The binder covers a patch of strands and adjoining loops on UPF0125 protein DCS88_10350, from Alphaproteobacteria, where aromatic and small nonpolar side chains lie among charged ones.

Target sequence: MKVSVAYAEPKKQMVLDVDVDEGASAVVAIERSGILARIPQINLAESKIGIFGKLIKPEQVLSPGDRLEIYRPALGKPPKKDRAAKEVAAEE

Starting minibinder, 79 residues: MSEEEKFKALFKLIKKEFPDEDIASYAAIFLLSLLKESKKSGSFKIYLKRYRKVLDEVYGKEESDRIYKYLVKVYLSLQ

A model of the two together, with the target as the first chain:
């Protein structure tokens, strides 16, 4: 079955399509997508995962056509301004 | 228009009201999902109400209400 995995932050956005066995979990789909290798800063233990705005558990069984959304751990608080602007300036 | 280009356009639009880049990023990716799914189902209000519960848990009710109302406005402007 085909599902997709999405990640977004200000400087990096990615949506990957992935084929998984029927009955596969969200964590299996995320691992099979290769998104963790492409964005190694993702920490699933601290991230929240959702489908169409509904929070799910990592072991949630998926349906064909589901789009997983990985929410960053900073969600729900003002960002601390120690590093993000410095990274942009260094790259530019 | 690619998915990345659509994200950047939505991100910029959301930042006009919510300059917090984490809020803008997550709201933008949700709107992309909503636009794709709502054309299939036609029930964007149901998906927005589900996302409202996520926003309540993450940002608290007051900020969640502001984000929700703005996302509805943005979504309708894209129809």
């Amino acid at each position: 079955m085909k599902v997709s995995v999405a990640y977004a932050e200000p400087k990096k956005q990615m949506v990957l399509d992935v084929d998984v066995d029927e009955g596969a979990s969200a964590v299996v789909a995320i691992e099979r997508s290769g998104i963790l290798a492409r964005i190694p800063q993702i920490n699933l233990a601290e991230s929240k995962i959702g489908i169409f705005g509904k929070l799910i558990k990592p072991e949630q069984v998926l349906s064909p056509g589901d789009r997983l959304e990985i929410y960053r751990p900073a969600l729900g608080k003002p960002p601390k301004k120690d590093r993000a602007a410095k990274e942009v300036a260094a790259e530019e | 228009m690619s998915e990345e280009e659509k994200f950047k356009a939505l991100f910029k639009l959301i930042k006009k009201e919510f300059p917090d880049e984490d809020i803008a990023s997550y709201a933008a990716i949700f709107l992309l999902s909503l636009l794709k799914e709502s054309k299939k189902s036609g029930s964007f209000k149901i998906y927005l109400k589900r996302y409202r519960k996520v926003l309540d848990e993450v940002y608290g009710k007051e900020e969640s209400d502001r984000i929700y109302k703005y996302l509805v406005k943005v979504y309708l402007s894209l129809q």

The target's strands contribute Y7 to E9, Q13 to V15, R67 and E69 to Y71. Its loops add P10, I51 to L55 and R72 to A74. All structures and binding effects here are computed, and none is measured. Each round makes substitutions in the template, the best binder so far.

## Round 1

Problem: What happens with D22N in helix 2 and V58K in helix 3?

Solution: The modelled interaction gets weaker, so the start remains the template. The pair makes the binder more positive, but neither design has a reliable placement on the target to explain the result.

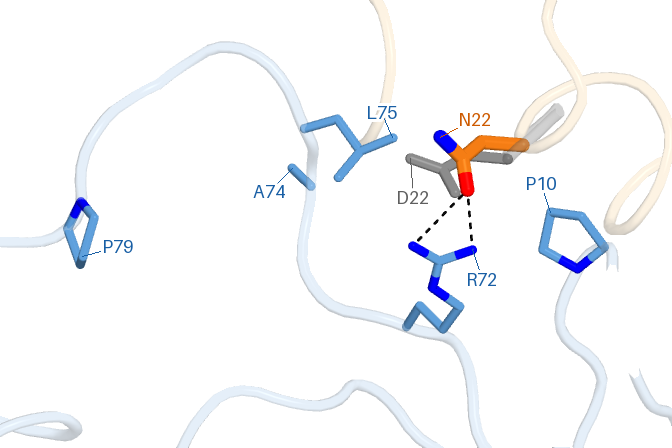
D22N near target P10, R72 and A74, with the old side chain gray, the new one orange and target residues blue. Only one of the repeated predictions is pictured each time, with dashes for its possible hydrogen bonds; a bond that most other predictions lack is treated as absent in the text.

## Round 2

Problem: How do F7I, D22F, Y51Q and E57F fare, spread over helices 1 to 3?

Solution: Predicted binding is about the same, and the template stays. Removing two aromatic rings and adding two elsewhere leaves the binder's position uncertain.

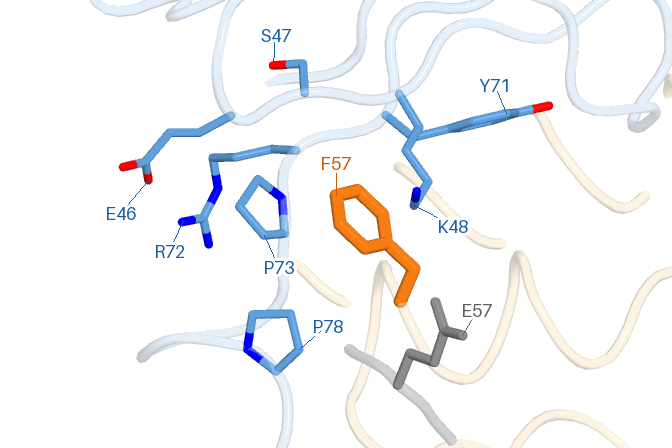
E57F with target K48, Y71 and R72.

## Round 3

Problem: What follows from E4T and F7L in helix 1, V58K in helix 3 and S77E in helix 4?

Solution: The design is predicted to bind more tightly and becomes the template. It now has a well-defined position. T4 rests on target M14 and hydrogen-bonds to the backbone of target V15, while L7 fits against target Q13 and V15. K58 only grazes target R72 to A74, and E77 makes no lasting contact. The fit of helix 1 along the strand is a plausible cause, though no substitution is tested alone.

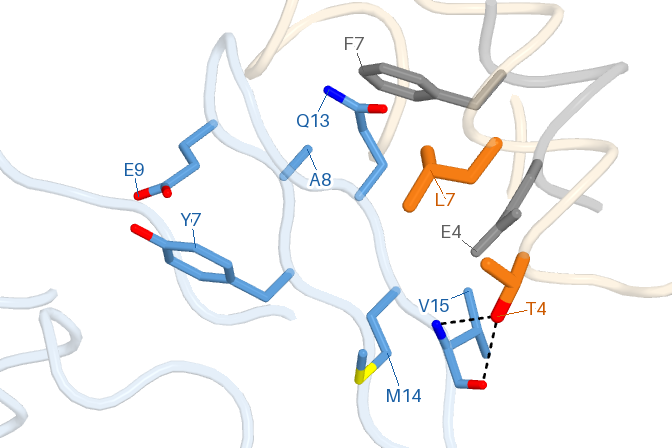
F7L and E4T with target Q13, M14 and V15.

## Round 4

Problem: What is the effect of L7Q in helix 1, Y26F and K40G in helix 2, and Y51L in helix 3?

Solution: Predicted binding weakens, and the template is kept. The variant cannot be placed reliably. In the template, L7 covers target V15, Y26 meets target Y71, and Y51 hydrogen-bonds to target E69 and Y71. Glutamine makes position 7 polar, leucine cannot supply the bonds of Y51, and glycine may loosen helix 2. Any of these could contribute.

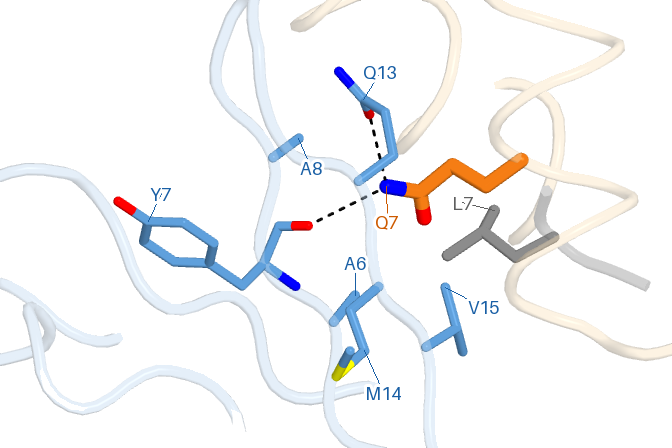
L7Q with target Q13, M14 and V15.

## Round 5

Problem: Where do E3I in helix 1, I29S and E37V in helix 2, and E57Q in helix 3 lead?

Solution: The modelled interaction gets far weaker, with no dependable binding position, so none is retained. The template's E3 forms a salt bridge with target R67, and I29 nestles among target Y7, A8, E69 and Y71. Small, polar serine probably fills that space poorly, although the other substitutions may share the cost.

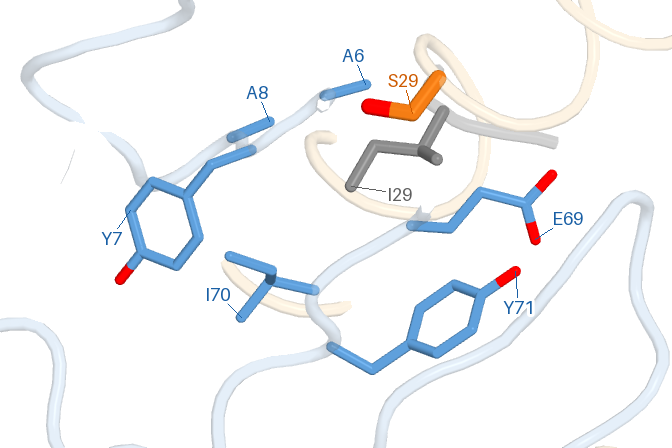
I29S with target Y7, A8, E69 and Y71.

## Round 6

Problem: What comes of E3D in helix 1 with E37L in helix 2?

Solution: Predicted binding holds roughly level, and the template stands. The shorter D3 still pairs with target R67, and L37 leans on target F52 as glutamate does. Binder Y51 loses its packing against target F52 and G53 without an evident net penalty.

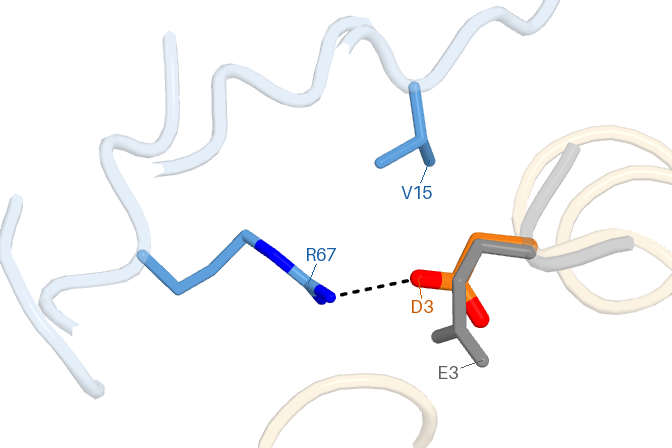
E3D with target V15 and R67.

## Round 7

Problem: F11Y adds a hydroxyl in helix 1, and I29V trims a methyl group in helix 2. What results?

Solution: The modelled interaction gets stronger, and both carry forward. Y11 still meets target P10 and Q13, and V29 keeps isoleucine's partners. The binder shifts, however: L7, F30 and K36 reach target M14, G53 and F52 respectively, while Y47 and Y51 leave target F52. The gain may reflect this overall resettling.

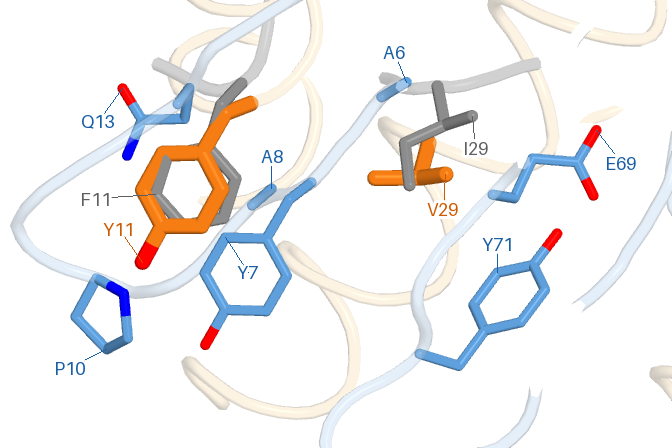
I29V and F11Y with target Y7, P10, Q13 and Y71.

## Round 8

Problem: How does the binder respond to K8Y in helix 1 and S33N in helix 2?

Solution: It is predicted to bind much more weakly and has no clear placement, so both are dropped. In the template, K8 hydrogen-bonds to the backbone of target Q13, and S33 to target E69. A bulky ring and a longer amide may be unable to reproduce those geometries.

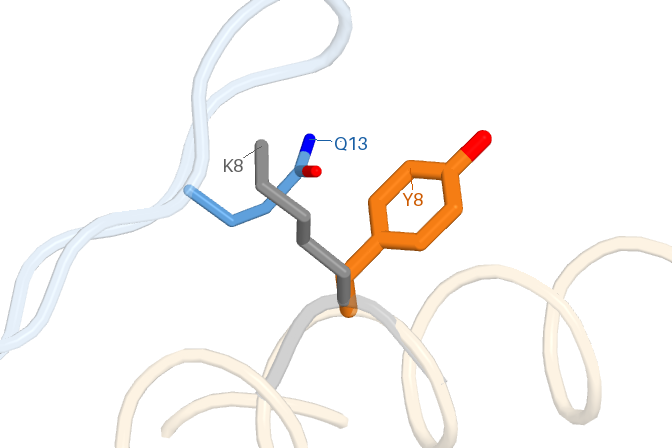
K8Y beside target Q13.

## Round 9

Problem: What do A9L in helix 1 and Y26H in helix 2 do?

Solution: Predicted binding tightens, giving a new template. H26 offers target Y71 a smaller ring, while position 9 stays out of steady contact. Elsewhere, F30 and Y47 gain target F52 and V54 gains target L55, though K8 loses its backbone bond. The contacts do not single out a cause.

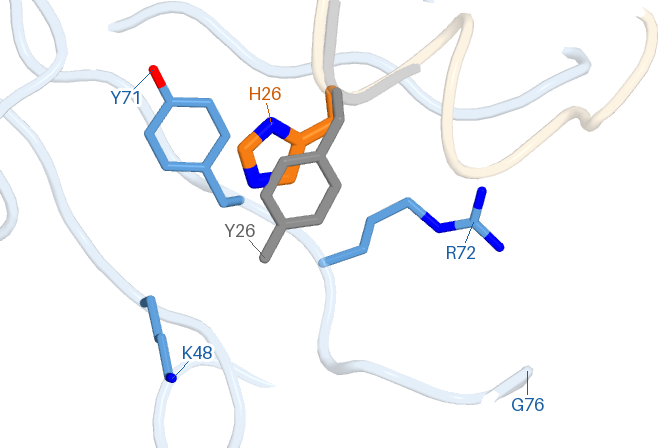
Y26H with target Y71 and R72.

## Round 10

Problem: What if I14A in helix 1 accompanies V29I in helix 2?

Solution: The modelled interaction gets weaker, and the template is unchanged. I29 touches the same target residues as valine, while binder S33 loses packing against target E69. Position 14 has no steady target partner, but shrinking it might weaken the binder's own packing.

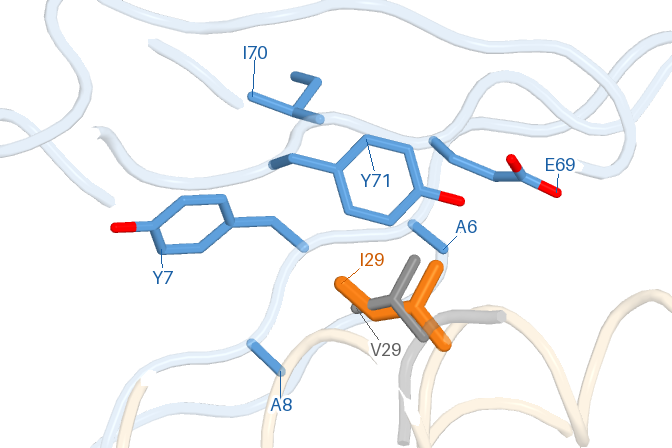
V29I with target Y7, A8, E69 and Y71.

## Round 11

Problem: How does predicted binding respond to E37M in helix 2 and S43K in helix 3?

Solution: It weakens, so neither is adopted. M37 still lies against target F52, and K43 has no stable partner on the target. Binder R50 now sits near target K54, and S33 loses packing against target E69. Added positive charge may be unwelcome near this lysine-bearing loop.

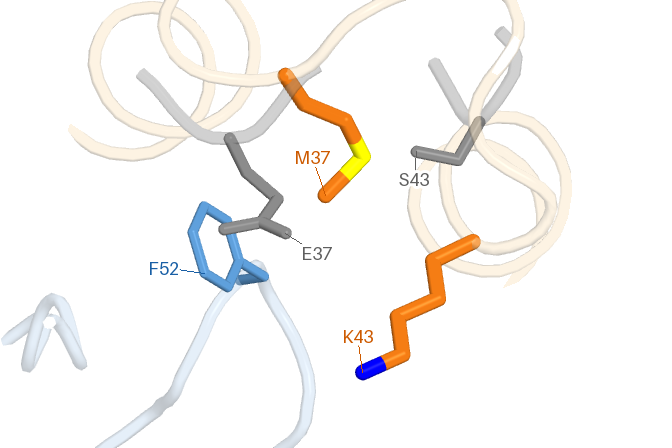
E37M and S43K with target F52.

## Round 12

Problem: What follows from H26L and K36T in helix 2, V54I in helix 3 and D65N in helix 4?

Solution: The variant is predicted to bind more tightly and takes over as template. K36 places a positive charge near target R67, whereas T36 hydrogen-bonds to that arginine, and binder E37 gains a salt bridge with it. The larger I54 reaches target G53 and Y71 as well as L55. L26 keeps contact with target Y71, and N65 has no steady partner. Reduced repulsion and broader packing probably help, even though V29 loses touch with target Y7, A8 and Y71.

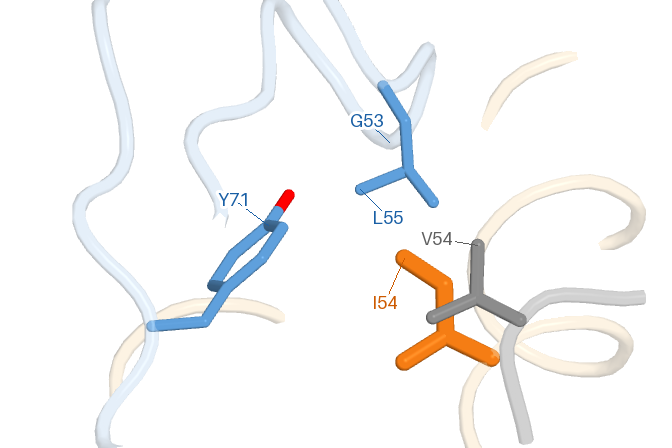
V54I with target G53, L55 and Y71.

## Round 13

Problem: What happens when V29I in helix 2 comes with K15F in helix 1?

Solution: The modelled interaction gets stronger, and both enter the template. Valine here reaches only target E69, while isoleucine also spans target Y7, A8 and Y71. F15 makes no lasting target contact. Unlike in round 10, the extra methyl group seems to have a gap to fill, though the companion substitution differs too.

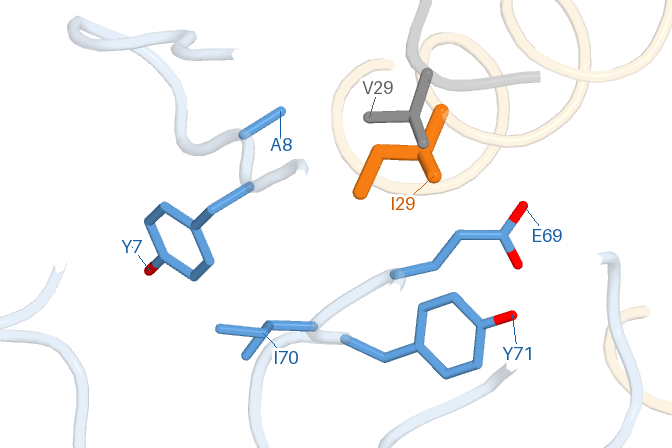
V29I among target Y7, A8, E69 and Y71.

## Round 14

Problem: How do L32M and S33M in helix 2 fare alongside Y51M and D56Q in helix 3?

Solution: The design is predicted to bind far more weakly and is set aside. Position 32 trades target R67 for V15, M33 lies against target F52 and G53, and M51 no longer holds the target. The hydroxyls of S33 and Y51 both bond to target E69 in the template, so their removal likely leaves that carboxylate short of partners.

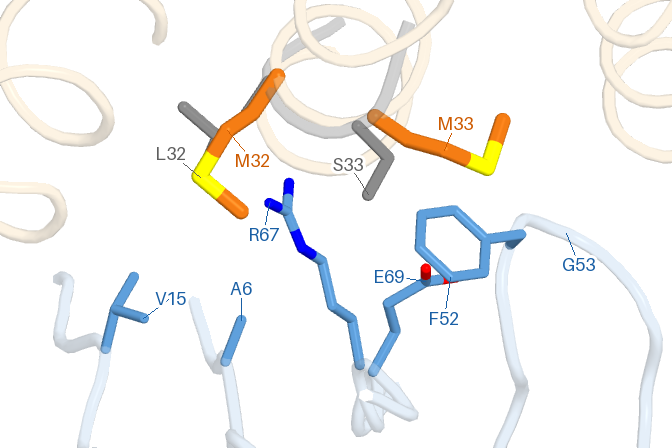
S33M and L32M with target V15, F52, R67 and E69.

## Round 15

Problem: What is the result of F30L, L32P and S33T in helix 2, plus I54L in helix 3?

Solution: The modelled interaction gets much weaker and the binding position becomes uncertain, so the template stays. Its F30 and I54 both touch target Y71, L32 meets target R67, and S33 bonds to target E69. Proline lacks the backbone NH that a helix needs, making it a likely contributor, but all four substitutions alter contact residues.

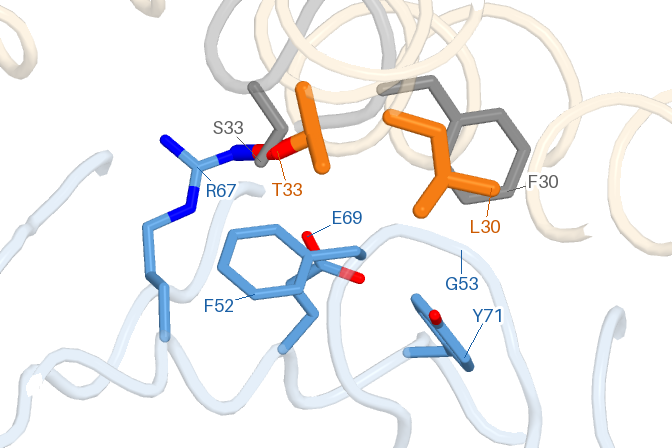
S33T and F30L with target F52, E69 and Y71.

## Round 16

Problem: Where does S33E in helix 2 lead when joined by Y47F, R50D and I54L in helix 3?

Solution: Predicted binding falls sharply, and none is kept. E33 pairs with target R67, but puts negative charge beside target E69, serine's hydrogen-bond partner, and binder E37 loses its salt bridge. D50 gives up arginine's bond to the backbone of target F52, and L54 leaves target G53, L55 and Y71. F47 still meets target F52. Repulsion and lost loop contacts plausibly combine.

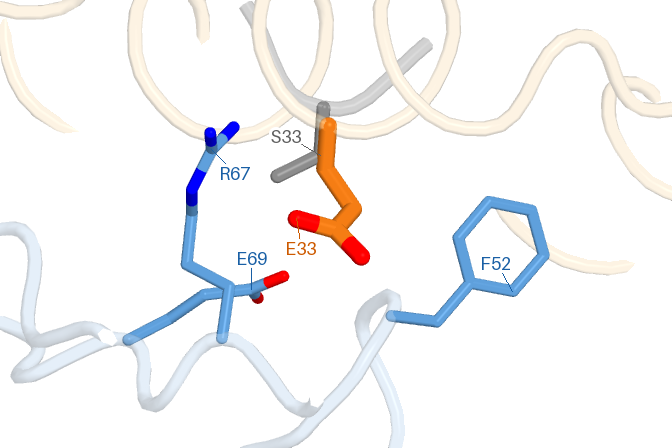
S33E with target F52, R67 and E69.

## Round 17

Problem: What do E3A and K8R do in helix 1?

Solution: The modelled interaction is essentially unchanged, and the template remains. A3 and R8 still touch target V15 and Q13 respectively, but lose a salt bridge and a backbone hydrogen bond. Those bonds appear dispensable here, perhaps partly because binder E37 adds packing against target R67.

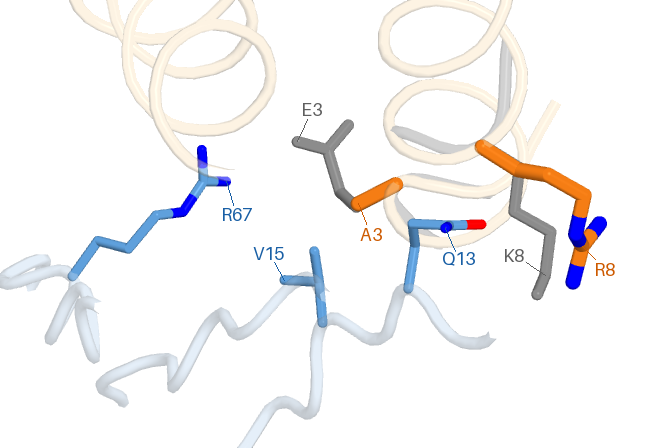
E3A and K8R with target Q13, V15 and R67.

## What the predictions favor

The best design is the round 13 template, predicted to bind far more tightly than the start. It carries E4T, F7L, A9L, F11Y, K15F, Y26L, K36T, V54I, V58K, D65N and S77E.

Final sequence: MSETEKLKLLYKLIFKEFPDEDIASLAAIFLLSLLTESKKSGSFKIYLKRYRKILDEKYGKEESNRIYKYLVKVYLELQ

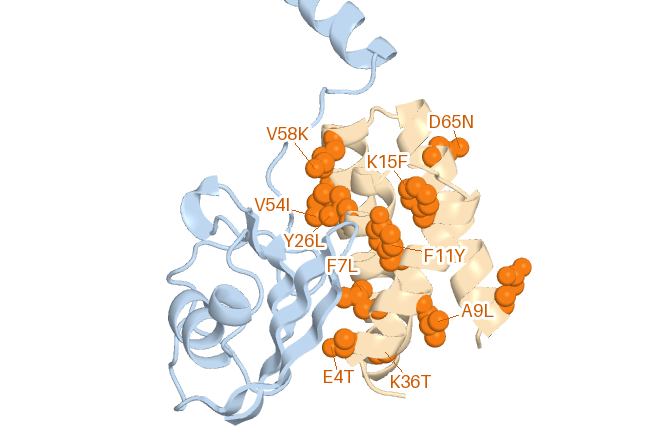
The final complex, with the target pale blue, the binder pale orange and side chains that differ from the start as orange spheres.

Because substitutions come in groups, preferences at single positions are inferences. Along target Q13 to V15, the predictions favor compact T4 and nonpolar L7, with the ring of Y11 reaching target P10. Around target Y71 they favor hydrophobic side chains at binder positions 26, 29, 30 and 54, with isoleucine at 29 and 54 in this design.

Target E69 is best matched by hydroxyl donors, a small S33 and an aromatic Y51, and target R67 by neutral, polar T36 and acidic E37. Aromatic Y47 and the long hydrogen-bond donor R50 hold the target's F52 loop.

The predictions argue against bulk or negative charge at binder position 33, polar residues at 7 and 29, lysine facing target R67, loss of the Y51 side chain, and proline or glycine within helix 2.